The surface this binder covers is mostly helical, a stretch of greasy and aromatic side chains with charged and polar residues around it. It belongs to a TetR/AcrR family transcriptional regulator from a Chloroflexota bacterium, and the sequence used may be just one domain. All structures and binding effects described here come from computation, not experiment.

Target sequence: MVPTAAVTREQRKTARKEAILAAAQGVFAKKGFDGATIADIATAAGVASGTVYLYYESKIDLFAALNARLWEVFIGAMRNADVPPDVRGGTRARIHAVFATASKHRDLLRLVFLNPDPRTEVARRMSNTDEARVQPLVEILQGGMDAGVVRQADPAMLGRLINSLVIIALYQCFIQRDGEDVHAFEDTVIEMIVGALTPS

The starting design, a 76-residue minibinder: SSRIKFFKEIIEIFKELKQEVEDEIEEIEDDDDDDDDDDDEDQIEFLKYLKKHLDFLIDFFKEQLEEEEEKEEEEE

The binder's first helix lies against target L165, Q172, M192 and G195. Its second runs from target P116 and Y171, across I168 and L161, to R151. Each step mutates the best design so far and is compared with it.

We begin with F6->L and Q43->R. Binder F6 rests on target G195, while Q43 has no consistent partner. Together they are predicted to stabilize the complex, and both are kept. L6 only grazes target E191 and R43 finds no lasting contact, but elsewhere binder R3 hydrogen-bonds to the target's G195 backbone, E68 and K71 reach target S200, and H53 loses its hydrogen bond to target D130. The benefit may come from a small resettling of the binder, though neither mutation can be credited alone.

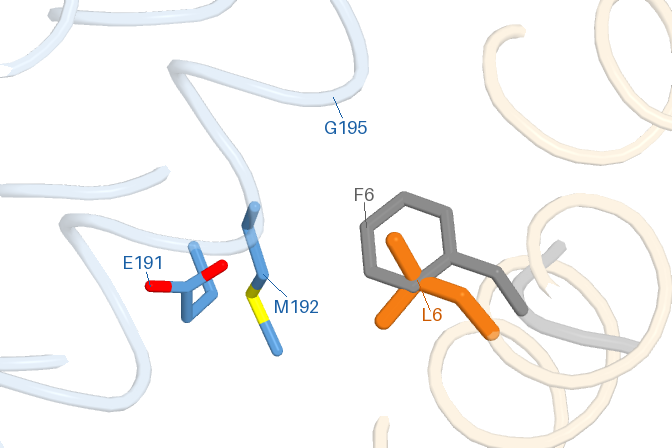
F6->L beside target E191, M192 and G195, with the old side chain gray, the new one orange and the target's residues blue. These views use one predicted model apiece and draw its polar contacts as dashes; the text counts only contacts that most of the models share.

Next come Y49->W and K71->I. Binder Y49 hydrogen-bonds to target D130 and R133, and K71 leans on target S200. Predicted binding is weaker, so neither stays. W49 settles against target I167 without those hydrogen bonds, I71 hardly reaches S200, and binder L50 slips off target I168. Losing the tyrosine hydroxyl beside charged neighbors is one plausible cost.

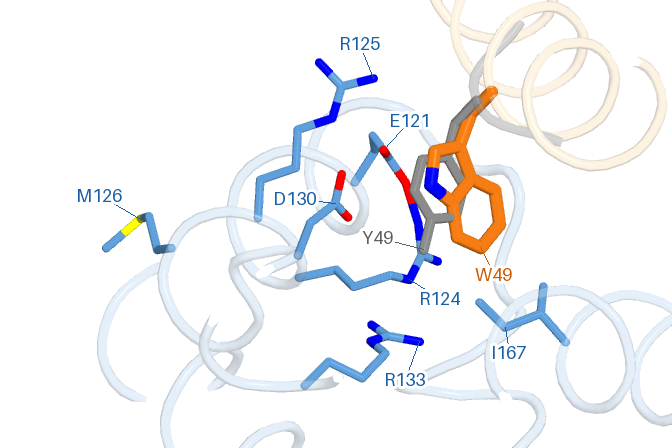
Y49->W among target M126, D130, R133 and I167.

E45->K reverses the charge of a binder residue that just brushes target T120. The mutation is predicted to be deleterious and is dropped. The lysine gains a hydrogen bond to the backbone of target P118, so the contacts offer no clear explanation.

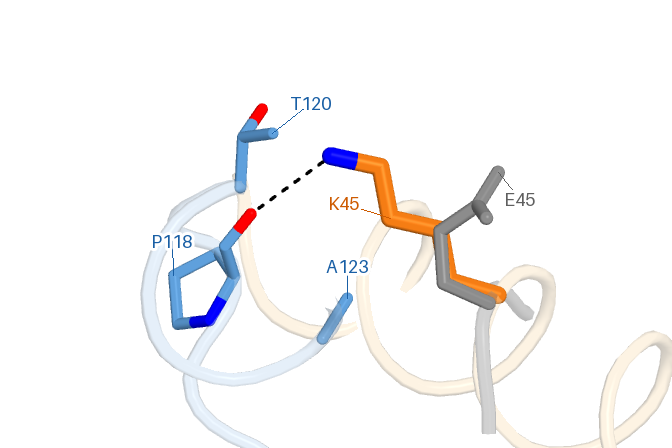
E45->K near target P118, T120 and A123.

The following step pairs E45->K with F46->L, where binder F46 lies against target F113 and Y171. This combination is predicted to strengthen binding and is carried forward. L46 stays on Y171, while K45 now lies along target P116 and D117, forming a salt bridge with the latter, and binder Y49 meets target R119. Since the lysine alone was unfavorable, the leucine makes the difference, perhaps because a smaller side chain lets this end of the helix seat better.

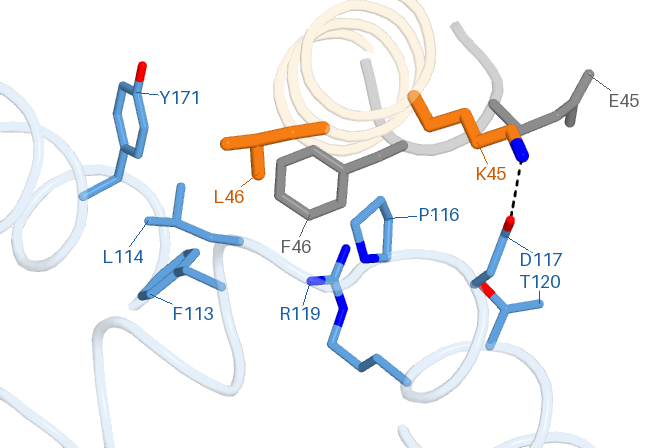
F46->L and E45->K with target F113, P116, D117, R119 and Y171.

F14->H and L46->M alter both helices. Binder F14 sits on target L165 and M192, and L46 on target Y171. The pair is predicted to destabilize the complex greatly and is discarded. H14 holds M192 but loses L165, and M46 leaves Y171, only skimming target F113. A polar ring on a greasy patch and a flexible chain that misses its partner could each contribute.

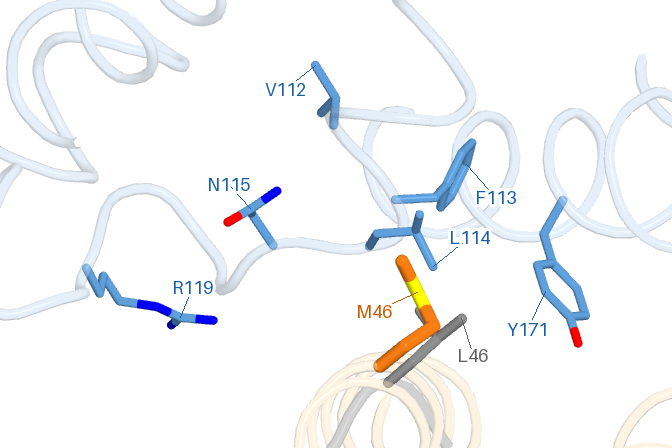
L46->M near target F113, L114 and Y171.

K45->F replaces the binder lysine that contacts target P116 and pairs with D117. The change is predicted to be neutral, and K45 stays. The phenylalanine finds no regular partner, which suggests that the salt bridge is worth little. That is common at an interface edge, where water competes for both charges.

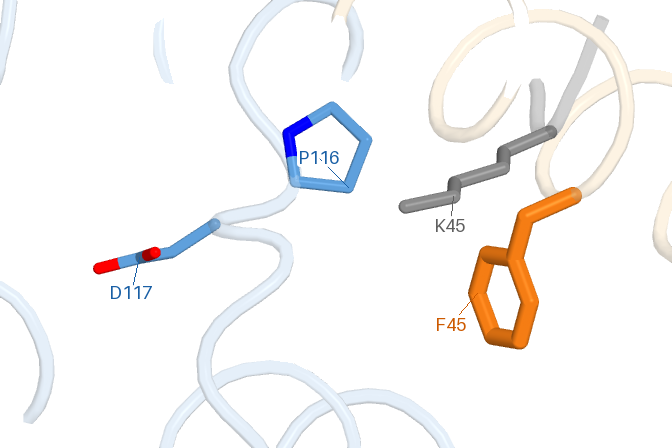
K45->F beside target P116 and D117.

With L57->N we move to a binder leucine nestled against target S164 and L165. Predicted binding is much weaker, and the leucine is retained. The variant cannot be placed on the target with confidence, so there are no new contacts to read. Asparagine is close to leucine in size, and the likely trouble is burying a polar amide in a largely hydrophobic spot.

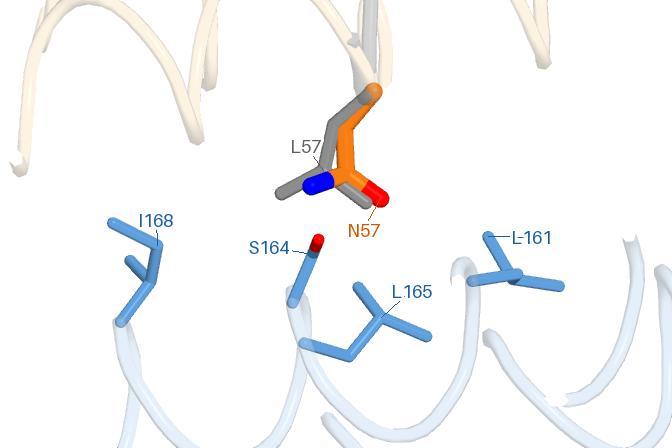
L57->N, overlaid on the earlier design's pose, with target L161, S164, L165 and I168.

H53->K and K71->E are tried together. Binder H53 hydrogen-bonds to target S164 and fits against I167 and I168, while K71 touches target S200. They are predicted to weaken binding sharply and are set aside. K53 gains a salt bridge to target D130 but gives up the S164 hydrogen bond and the I167 contact, and E71 makes only glancing contact with S200. The compact ring may suit this site better than a long charged chain, although either mutation could be responsible.

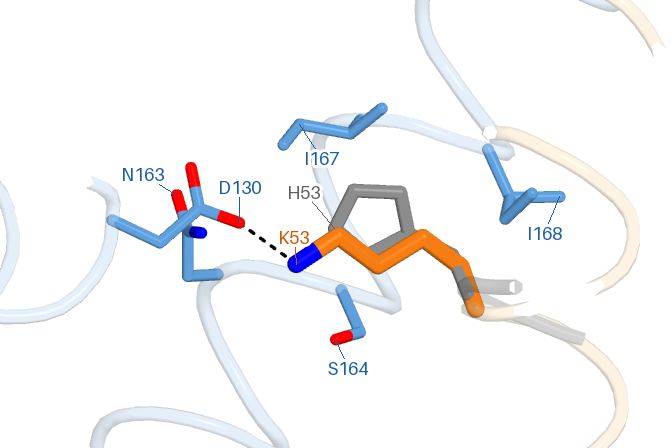
H53->K with target D130, S164, I167 and I168.

Then come L50->D and F61->L. Binder L50 covers target I168 and Y171, and F61 rests on target L161. The result is predicted to be deleterious, so both are rejected. The binder adopts a different pose, with D50 loosely near target M126, S127 and N128, and L61 on target L165 and M192. A carboxylate is costly to bury against hydrophobic side chains, which may drive the shift.

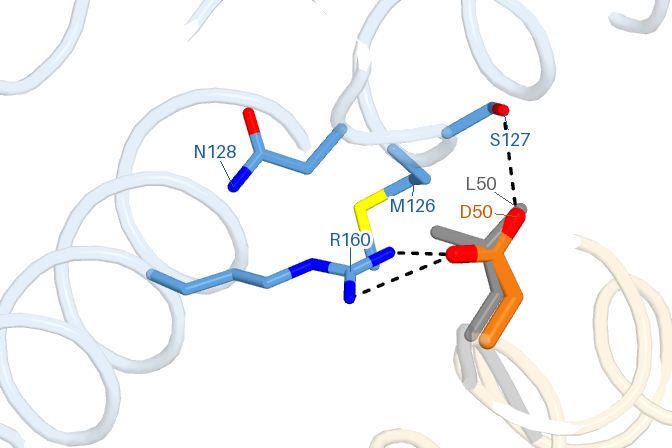
L50->D near target M126, S127 and N128, with the old binder overlaid on the new pose.

I10->L swaps one isomer for another where the binder's first helix meets target M192. It is predicted to destabilize the complex severely, and I10 remains. No reliable pose emerges. Because size and hydrophobicity hardly change, the branching of isoleucine presumably matters, either against M192 or within the binder itself.

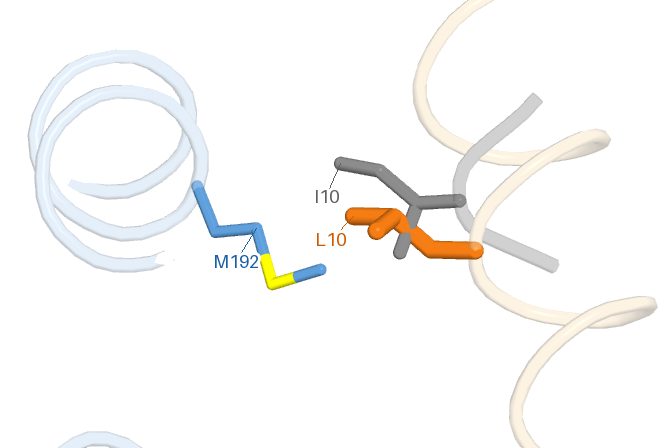
I10->L beside target M192.

F60->Y and K71->Y introduce tyrosines. Binder F60 sits among target M157, L158, L161 and A196, and K71 lies on target S200. For this pair, predicted binding is far weaker, and neither is kept. Y60 hydrogen-bonds to target R151 but loses L158 and A196, while Y71 has no stable contact. The extra hydroxyl may crowd the pocket, but the loss at S200 could matter too.

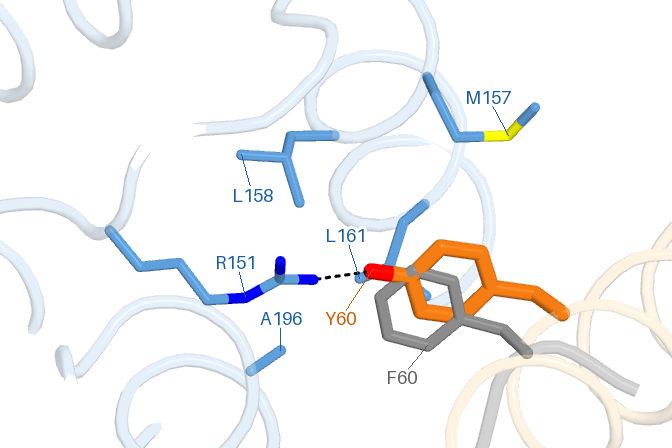
F60->Y with target R151, M157, L158, L161 and A196.

In L46->I with L57->D, the binder leucines being replaced touch target Y171 and target S164 and L165, respectively. The step is predicted to be highly deleterious and is abandoned. The binder's position becomes uncertain. Given the result with asparagine, a charge at 57 is probably explanation enough, so we learn little about isoleucine at 46.

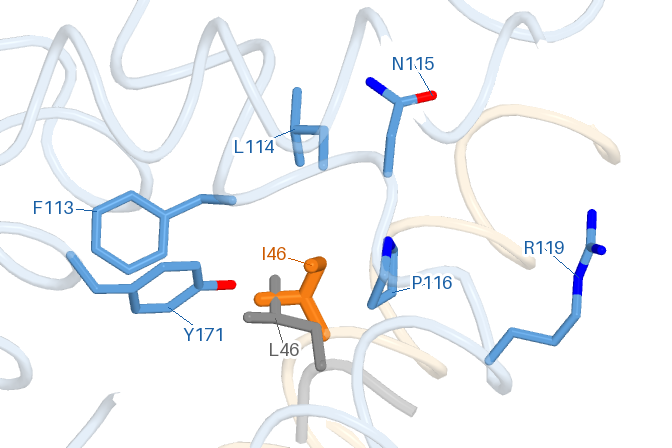
L46->I near target F113, P116 and Y171.

V21->F enlarges a residue on the binder's first helix that has no persistent contact with the target. This is predicted to be beneficial, and F21 joins the best design so far. The new ring lies against target Y171, which binder L46 and L50 also touch. Valine was probably too short to reach, whereas phenylalanine can cover more of the tyrosine's surface.

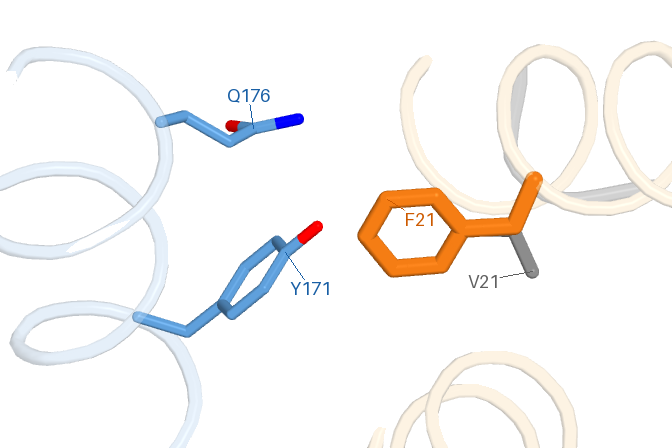
V21->F beside target Y171 and Q176.

I13->T puts a small polar residue in place of a binder isoleucine touching target M192. Predicted binding is essentially unchanged, and I13 is left in place. The threonine loses that contact, apparently at little cost, perhaps because binder I10 and F14 already cover the methionine.

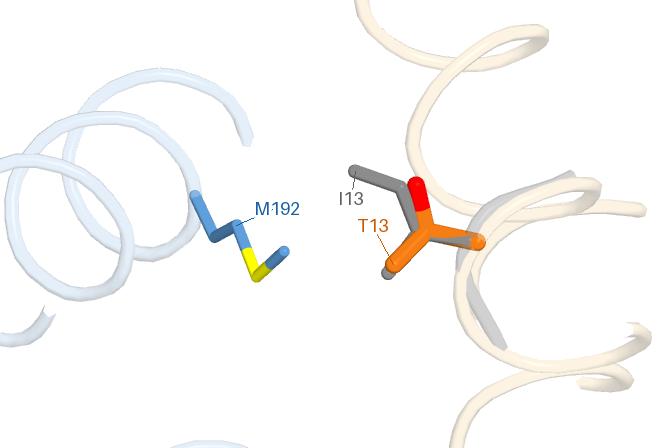
I13->T beside target M192.

F60->H changes the binder ring that now contacts target M157, L161 and A196. The mutation is predicted to be neutral and is not adopted. H60 keeps M157 and L161 and hydrogen-bonds to target R151, while binder Q64 switches from R151 to the target backbone at G195 and A196. The new polar contacts may offset the lost packing. Tyrosine also reached R151, so its poor showing more likely reflects its length or the accompanying K71->Y than polarity itself.

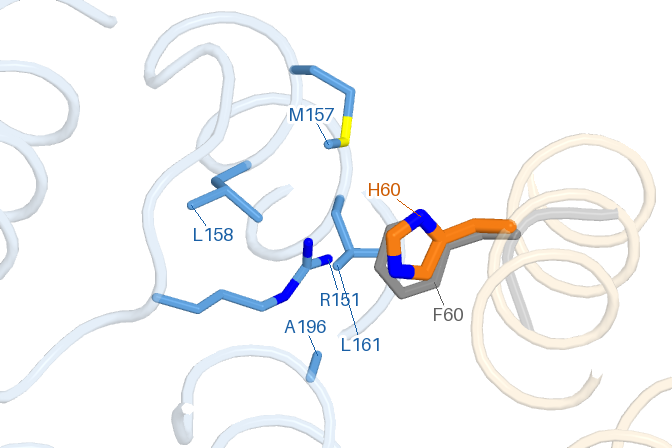
F60->H with target R151, M157, L161 and A196.

Y49->N comes with L54->M. Binder Y49 by now only lightly touches target R119, R133 and I167, and L54 sits on target I168. The two are predicted to weaken binding substantially, so they go no further. N49 makes no dependable contact. M54 still meets I168, but binder L50 loses it and K45 loses target P116. The second helix may be seated less well, though the mutations cannot be separated.

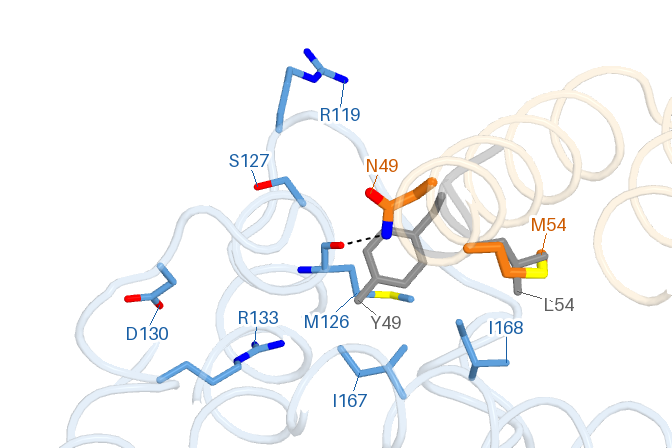
Y49->N and L54->M with target R119, R133, I167 and I168.

L54->Y and L57->G replace the binder leucines on target I168 and on target S164 and L165. Here predicted binding is very much weaker, and both leucines stay. The variant has no trustworthy placement. Glycine removes the side chain at 57 and tends to loosen helices, which could account for the result whatever the tyrosine does.

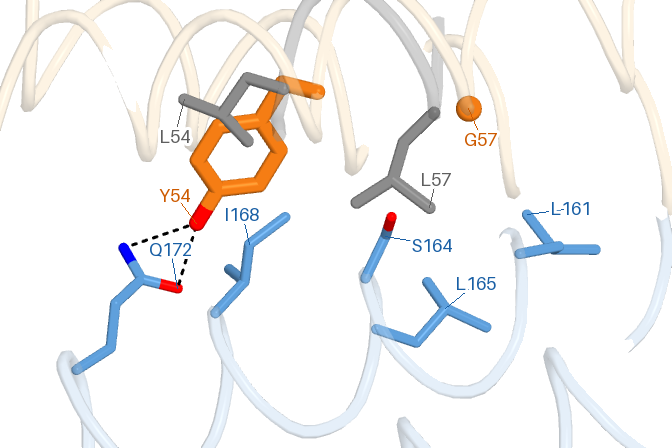
L57->G and L54->Y with target L161, S164, L165 and I168.

L6->I and F56->V bring in beta-branched residues. Binder L6 grazes target E191 and G195, and F56 spans target R160 and L161. The pair is predicted to destabilize the complex strongly and is not kept. I6 loses touch with the target, and V56 reaches only target S164. Binder R3 and F7 also let go of target G195, and F14 of target L165. Losing the broad ring probably hurts, but the first helix's lost contacts may count as well.

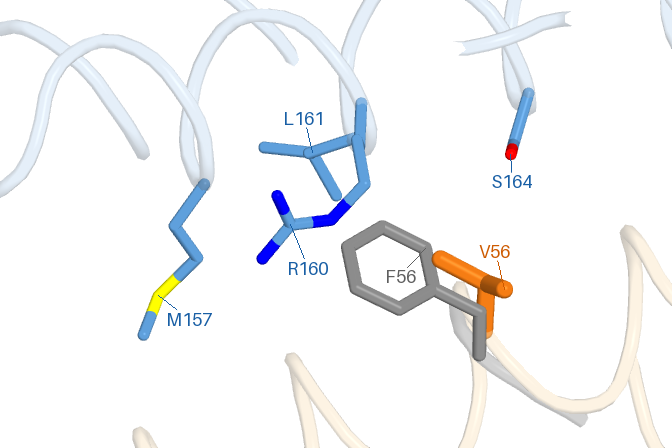
F56->V with target M157, R160, L161 and S164.

The best design overall carries F6->L, V21->F, Q43->R, E45->K and F46->L. Its modelled interface is confident, and its predicted binding is much stronger than the starting design's.

Final sequence: SSRIKLFKEIIEIFKELKQEFEDEIEEIEDDDDDDDDDDDEDRIKLLKYLKKHLDFLIDFFKEQLEEEEEKEEEEE

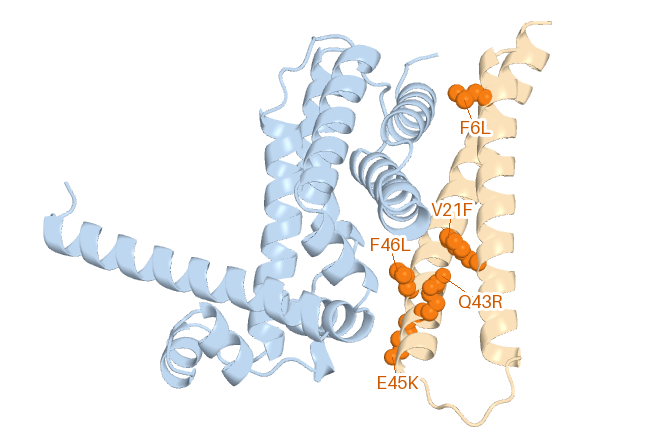
The whole final complex, with the target pale blue, the binder pale orange and the side chains that differ from the start as orange spheres.

For this target, the predictions favor well-fitted hydrophobic side chains over L161, L165, I168, Y171 and M192. The clearest preferences on the binder are leucine at 57 against target S164 and L165, isoleucine at 10 against M192, and phenylalanine at 21 against Y171, with leucine preferred to phenylalanine at 46 when K45 is present. Paired mutations support, less directly, keeping binder F14 and F56, L50 and L54 over target I168, H53 at target S164, and Y49 and K71 at the margins. Binder positions 13 and 45 are more forgiving, and 60 accepts either phenylalanine or histidine.

The predictions argue against putting polar or charged groups, or glycine, in the hydrophobic center, and against assuming that leucine can stand in for isoleucine. They also give little reason to trade packing for a new salt bridge or hydrogen bond at the edge.